# Mutating a nanobody against a divergent 4Fe-4S domain protein

The target was a divergent 4Fe-4S mono-cluster domain-containing protein from Lactobacillales, or possibly one domain of it.

Target sequence: MDNSKINNQAATDENLEQAGYRRYRGKEMDIYYNAQICEHAGECVRGNAAVWEVGRRPWILPDNGEKIDNQAIINRCPSGALKFIK

Starting nanobody (VHH): ELQLVESGGGLVQAGGSLTVSCAASGRTDSIVIMAWSRQAPGKERELVAGILSGGISSYADTVKGRFTISRDNAKNTLYLQMNSLKPEDTAMYYCAAMTREATGYGDEYNYWGQGTQVTVSG

Structure prediction before any mutation:
Amino acid sequence: MDNSKINNQAATDENLEQAGYRRYRGKEMDIYYNAQICEHAGECVRGNAAVWEVGRRPWILPDNGEKIDNQAIINRCPSGALKFIK
Amino acid sequence: ELQLVESGGGLVQAGGSLTVSCAASGRTDSIVIMAWSRQAPGKERELVAGILSGGISSYADTVKGRFTISRDNAKNTLYLQMNSLKPEDTAMYYCAAMTREATGYGDEYNYWGQGTQVTVSG
Repeated sequence: MDNSKINNQAATDENLEQAGYRRYRGKEMDIYYNAQICEHAGECVRGNAAVWEVGRRPWILPDNGEKIDNQAIINRCPSGALKFIK
Repeated sequence: ELQLVESGGGLVQAGGSLTVSCAASGRTDSIVIMAWSRQAPGKERELVAGILSGGISSYADTVKGRFTISRDNAKNTLYLQMNSLKPEDTAMYYCAAMTREATGYGDEYNYWGQGTQVTVSG
């Protein structure tokens, strides 16, 4: 799944915010998460617990993983709850 | 509206055990993540354990191996079993939830309880 797109258009901070995504900032990339869509795909949490860890605040820390690895994990999530901007 | 009410706090000796509970009521089917947070006097709140609605859980390093988070879906109740307690665990313990309505800016945990006090002596 290409989670650098939303509604068949490139993801931007504006269109993700309008769609209800929360921005989790990093130095190399941001990760966007939409709680309304989340279906417990599990891939992101198991893919890199350093990045996705529910016992902390914020629970998503993009800088705890390499950008390209984070993007690959996000693209394996089938629900579209996770997005990034290229 | 979602409501969270904690209970089970108290005074316990160092090395002892205690379980705190959080009863959730209202729109409980909107919950995505539940968590336990704590705040000691003069300190900022810190999350110590969280559980995703699918059952995957995580812990802060300071409590790993000593605390267990669990959830009774039938009762909509979150638990924190605390073992091998230390004086440093003394804090007000808060139940928190992230729901599907948690969007935009601000705190991702959009519902909080009033807290239950845990005091570890010795």

The starting design, 122 residues long, had no settled position on the target, so there was no interface to inspect. Structures and outcomes alike were computed, and none was measured in an assay. Each design was made from, and compared with, the best so far, called the parent. Residues are numbered sequentially along each chain, without an antibody numbering scheme, and all mutations were in the binder.

## 1. S58F

In the computational screen, S58F was predicted to weaken binding. It replaced a small CDR2 hydroxyl with an aromatic ring, but neither parent nor mutant could be placed reliably, so no contact explained the loss.

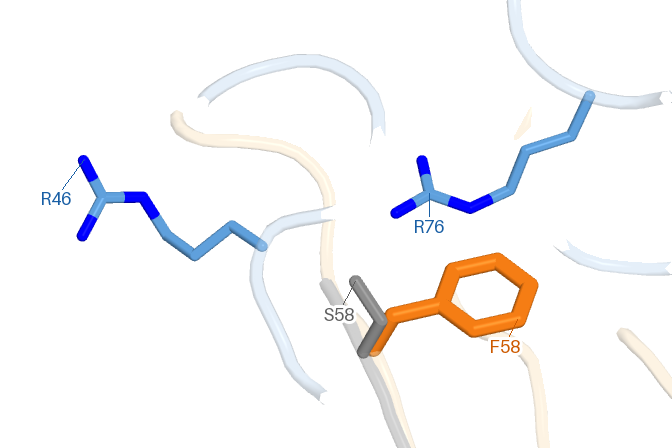
S58F with the parent laid onto the new pose, showing the old side chain in gray, the new in orange, and target R46 and R76 in blue. These views use one predicted model apiece and draw its polar contacts as dashes; the text counts only contacts that most of the models share.

## 2. L52R

The L52R design had weaker predicted binding than the parent. A hydrophobic CDR2 side chain became long and positively charged, and the binder's position remained uncertain.

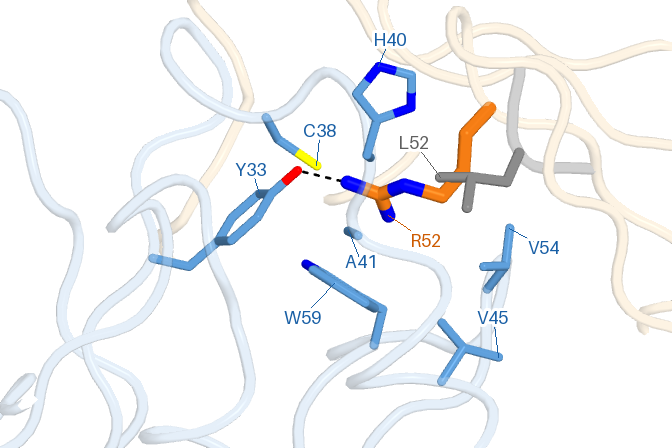
L52R with target residues including A41, V45, V54 and W59.

## 3. G50F + R100L

For G50F + R100L, the computed verdict on binding was unfavorable. The pair added bulk in CDR2 and removed a charge from CDR3. The design found no dependable orientation, and the two effects could not be separated.

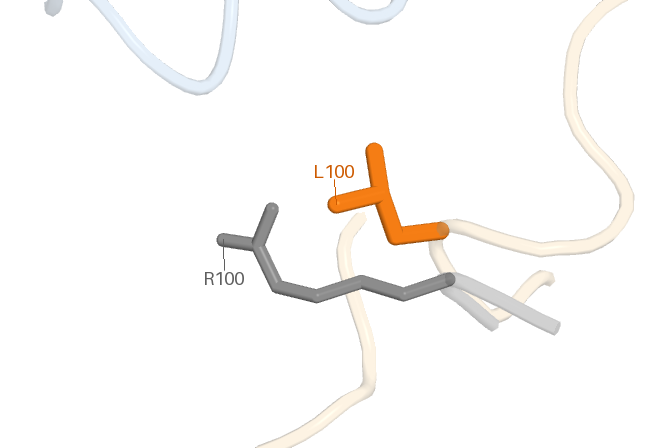
R100L with the parent laid onto the new pose and no target residue near enough to draw.

## 4. G106Q

Introduced into CDR3, G106Q was a predicted setback for binding. Glutamine allows fewer backbone conformations than glycine, but without a trustworthy complex the cause stayed open.

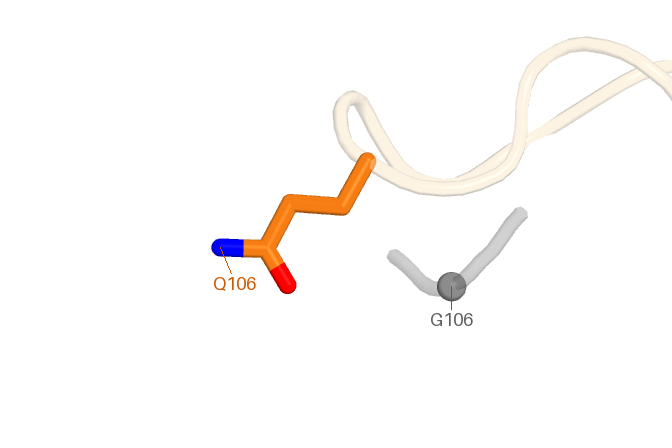
G106Q with the parent superposed on the new pose and no target residue within drawing range.

## 5. V32Y

With V32Y, the binder was expected to grip the target more loosely than the parent did. A compact, branched CDR1 residue gave way to a large phenol, and the nanobody still lacked a defined site.

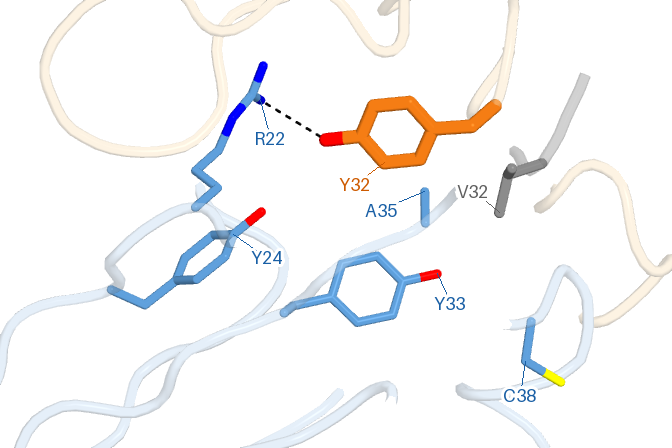
V32Y with target R22, Y24, Y33, A35 and C38.

## 6. S58K + G106W

The screen predicted weaker binding for S58K + G106W. A positive charge in CDR2 and an indole in CDR3 left the placement unresolved, and neither could be blamed individually.

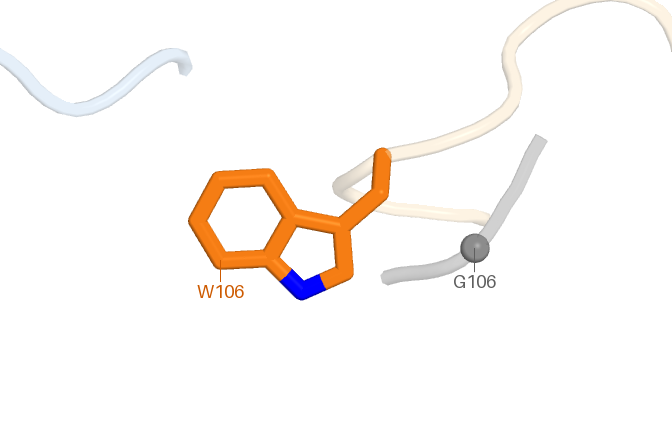
G106W with the parent laid onto the new pose and no target residue close enough to show.

## 7. G50F

Assessed alone, G50F gave weaker modelled binding than the parent, again without a reliable pose. This CDR2 phenylalanine was therefore unfavorable even without R100L, though that did not show the leucine to be harmless.

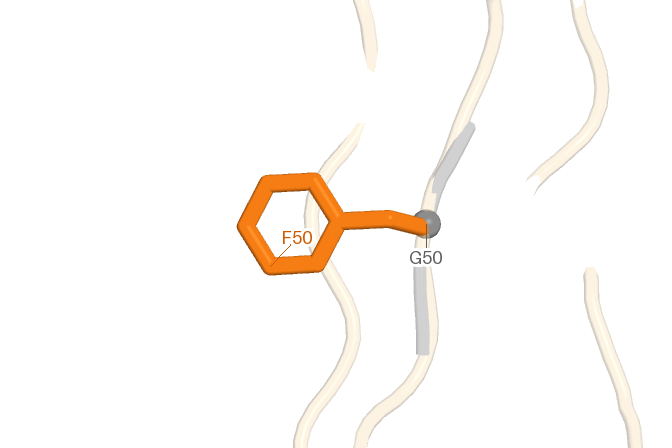
G50F with the parent superposed on the new pose and no target residue near enough to draw.

## 8. R100Y

The prediction for R100Y was unfavorable to binding. Tyrosine kept a large side chain capable of hydrogen bonding in CDR3 but gave up the charge. The complex was too uncertain to say whether that mattered.

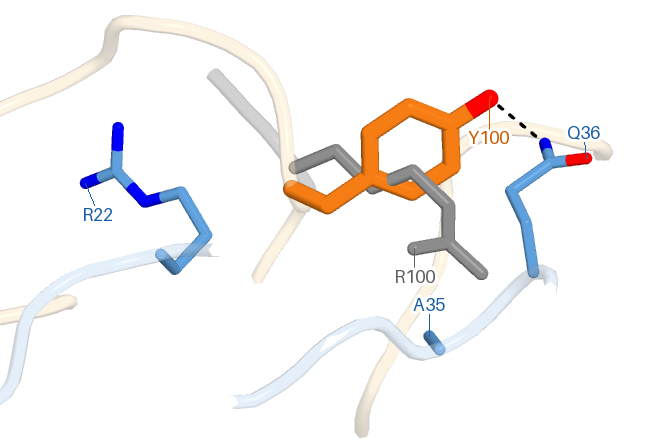
R100Y with target R22, A35 and Q36, the parent laid onto the new pose.

## 9. Y105L + E108I

Introduced together, Y105L + E108I set predicted binding back. Two CDR3 side chains with polar groups became purely aliphatic, and no credible interface emerged to explain the result. The starting design remained the parent.

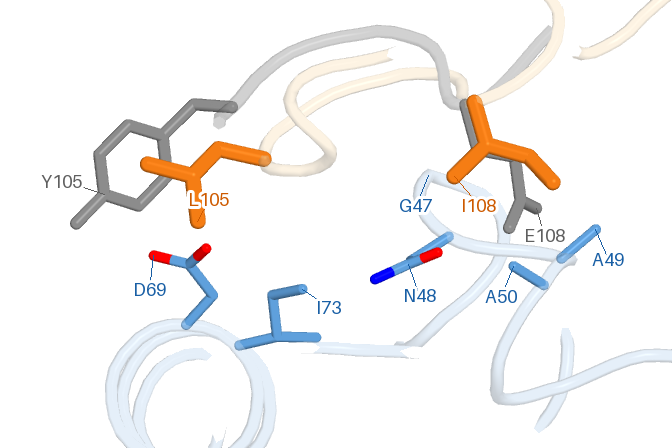
Y105L + E108I with target G47, N48, A49, A50, D69 and I73, the parent laid onto the new pose.

## 10. S58G

Once S58G was made, the binder was predicted to grip the target far more tightly, and this design became the parent. For the first time the nanobody had a well-defined pose, with G58 in CDR2 just grazing the target loop at E53, V54 and G55.

Such light contact was unlikely to supply the gain itself. More plausibly, removing the side chain let CDR2 approach that loop, or allowed a backbone conformation that helped the rest of the binder settle. Either reading fitted the poorer showing of serine and phenylalanine here, and of the design containing lysine.

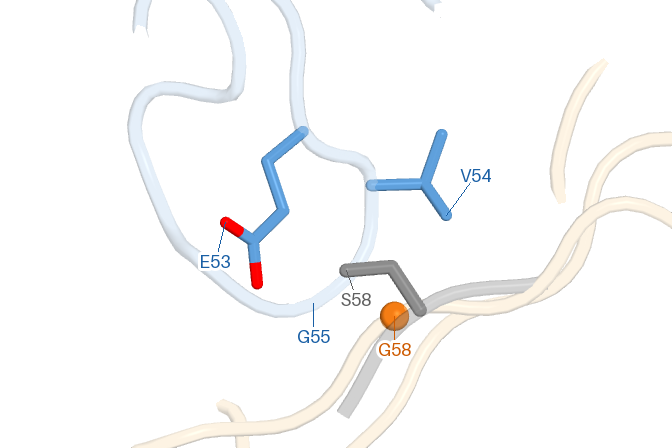
S58G with target E53, V54 and G55.

## 11. D107W

In the screen, D107W was predicted to weaken binding severely. In the parent, D107 of CDR3 formed a salt bridge with R57 in a target loop; with tryptophan, the defined pose disappeared. The charge pair probably helped anchor CDR3, although the indole's bulk may also have contributed to the loss.

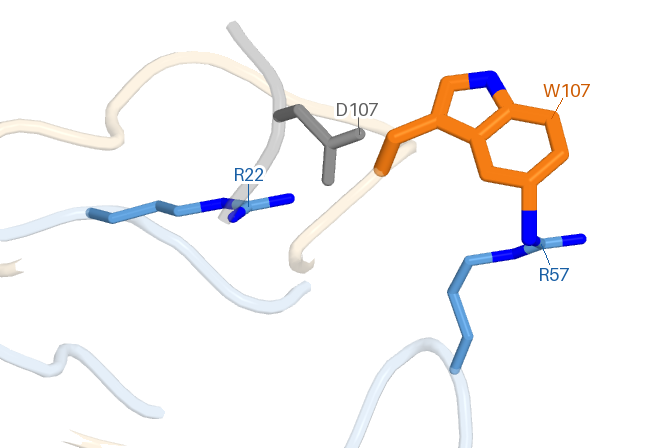
D107W with target R22 and R57.

## 12. V32W

Modelled binding of the V32W design was far weaker than the parent's. V32 in CDR1 had only brushed target Y33, A35 and C38, and the mutant could no longer be placed with confidence. Whatever space lay around the valine was apparently too small, or of unsuitable shape, for a rigid double ring.

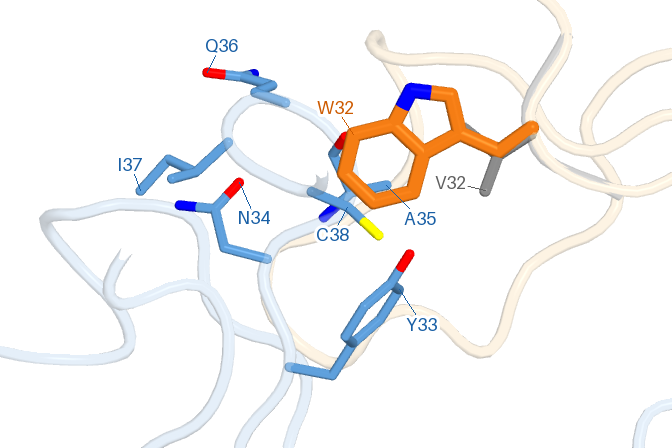
V32W laid onto the parent's pose, with target residues Y33 through C38.

## 13. G58A

For G58A, the computed binding verdict was unfavorable. Alanine rested against target E53 and V54, which glycine had only skimmed, but binder I56 lost its contact with target R46. Even one methyl group may have shifted CDR2 enough to cost more than the local packing repaid. Glycine was retained.

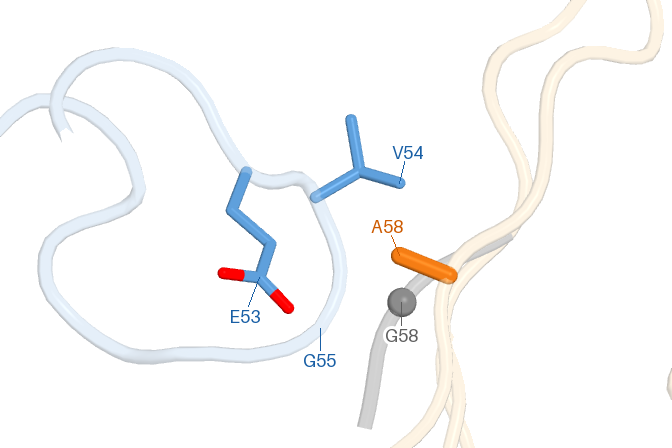
G58A with target E53, V54 and G55.

## 14. G104P

Introduced into CDR3, G104P improved predicted binding and was carried forward alongside S58G. Glycine had made only glancing contact with target R22, whereas the proline ring lay against both G20 and R22. Next door, binder Y105 gained packing against target E17.

Proline adds nonpolar surface while restricting the backbone, so it may have both filled a gap and steadied the loop beside the target strand carrying R22.

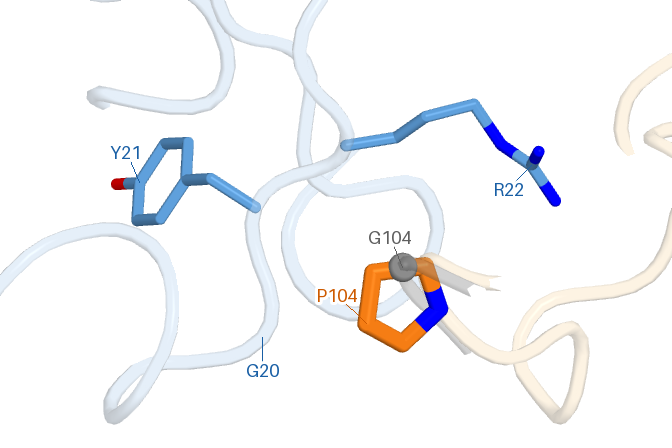
G104P with target G20, Y21 and R22.

## 15. Y105K

With Y105K, the binder was expected to hold the target about as tightly as the parent did. The CDR3 tyrosine had packed against and hydrogen bonded to target E17, while its backbone bonded to target R22. Lysine replaced these contacts with a salt bridge to E17.

Binder P104 adjusted, exchanging its packing on target R22 for a backbone hydrogen bond to that residue and contact with target Y21. Binder I56 also reached target V45. Gains and losses apparently balanced, and the parent kept its tyrosine.

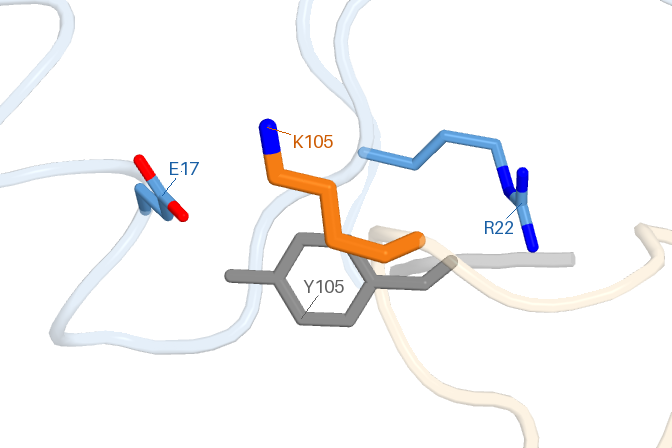
Y105K with target E17 and R22.

## 16. E108W

The screen predicted much weaker binding for E108W. In the parent, this CDR3 glutamate nestled against target R22, Y24 and P58, hydrogen bonding to Y24 and to the backbone of target W59. With tryptophan, no reliable pose remained. An indole cannot accept hydrogen bonds as a carboxylate does, and it was probably too large for this niche as well.

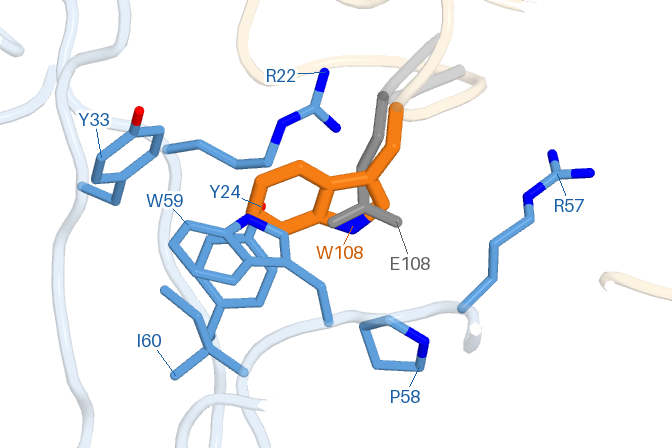
E108W laid onto the parent's pose, with target residues including R22, Y24, P58 and W59.

## 17. V32I + G54V

The V32I + G54V design had stronger predicted binding than the parent, and both mutations were kept. In CDR1, I32 packed against target A35 and C38, which valine had scarcely reached. In CDR2, V54 lightly touched target G42 and R46, where glycine had made no consistent contact. Elsewhere, binder I56 gained packing with target V45, and binder M98 with target W59.

One extra carbon at position 32 plausibly filled a space unsuited to tyrosine or tryptophan. Neither mutation was tested alone, however, so the credit belonged to the pair.

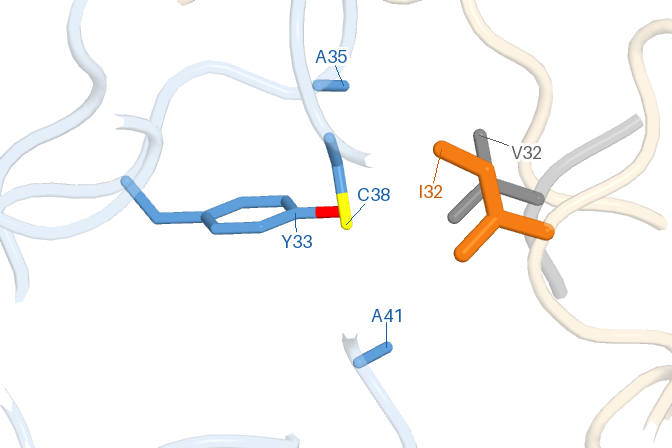
V32I with target Y33, A35, C38 and A41.

## The final design

The best design overall was V32I + G54V + S58G + G104P, with a confidently modelled interface and far better predicted binding than the start.

Final sequence: ELQLVESGGGLVQAGGSLTVSCAASGRTDSIIIMAWSRQAPGKERELVAGILSVGISGYADTVKGRFTISRDNAKNTLYLQMNSLKPEDTAMYYCAAMTREATPYGDEYNYWGQGTQVTVSG

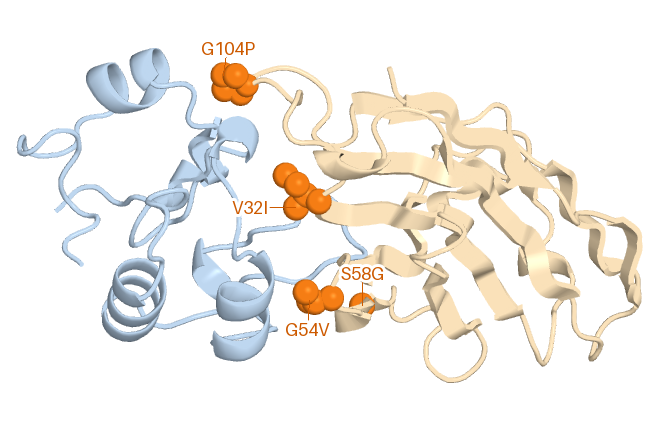
The whole final complex, with the target in pale blue, the binder in pale orange and the side chains that differ from the start as orange spheres.

## What this target wants from a binder

The predictions favored a largely polar CDR3 lying along target R22 and reaching the loop from R57 to W59. Binder T103, Y105 and G106 made backbone hydrogen bonds to R22, and proline suited position 104. Acidic side chains at 107 and 108 were worth preserving, the first pairing with target R57 and the second bonding to target Y24 and the W59 backbone. Either tyrosine or lysine at 105 could engage target E17. Binder Y109 leaned on target R57, while binder R100 lay against target A35 and bonded to the C38 backbone.

The other side of the modelled interface favored medium-sized hydrophobic residues. Binder I32 met target A35 and C38, and binder I33 and M98 met target W59. Binder L52 and I56 covered the helical target residues A41, G42, V45 and R46, while framework L47 rested on the target loop from G55 to R57.

Above all, the predictions favored glycine at binder position 58, where even alanine was a loss. They argued against aromatic rings at 32 and against trading either acid at 107 or 108 for tryptophan. Phenylalanine at 50, arginine at 52, tyrosine at 100 and glutamine at 106 were also disfavored, though they were tried only before the binder had a defined pose.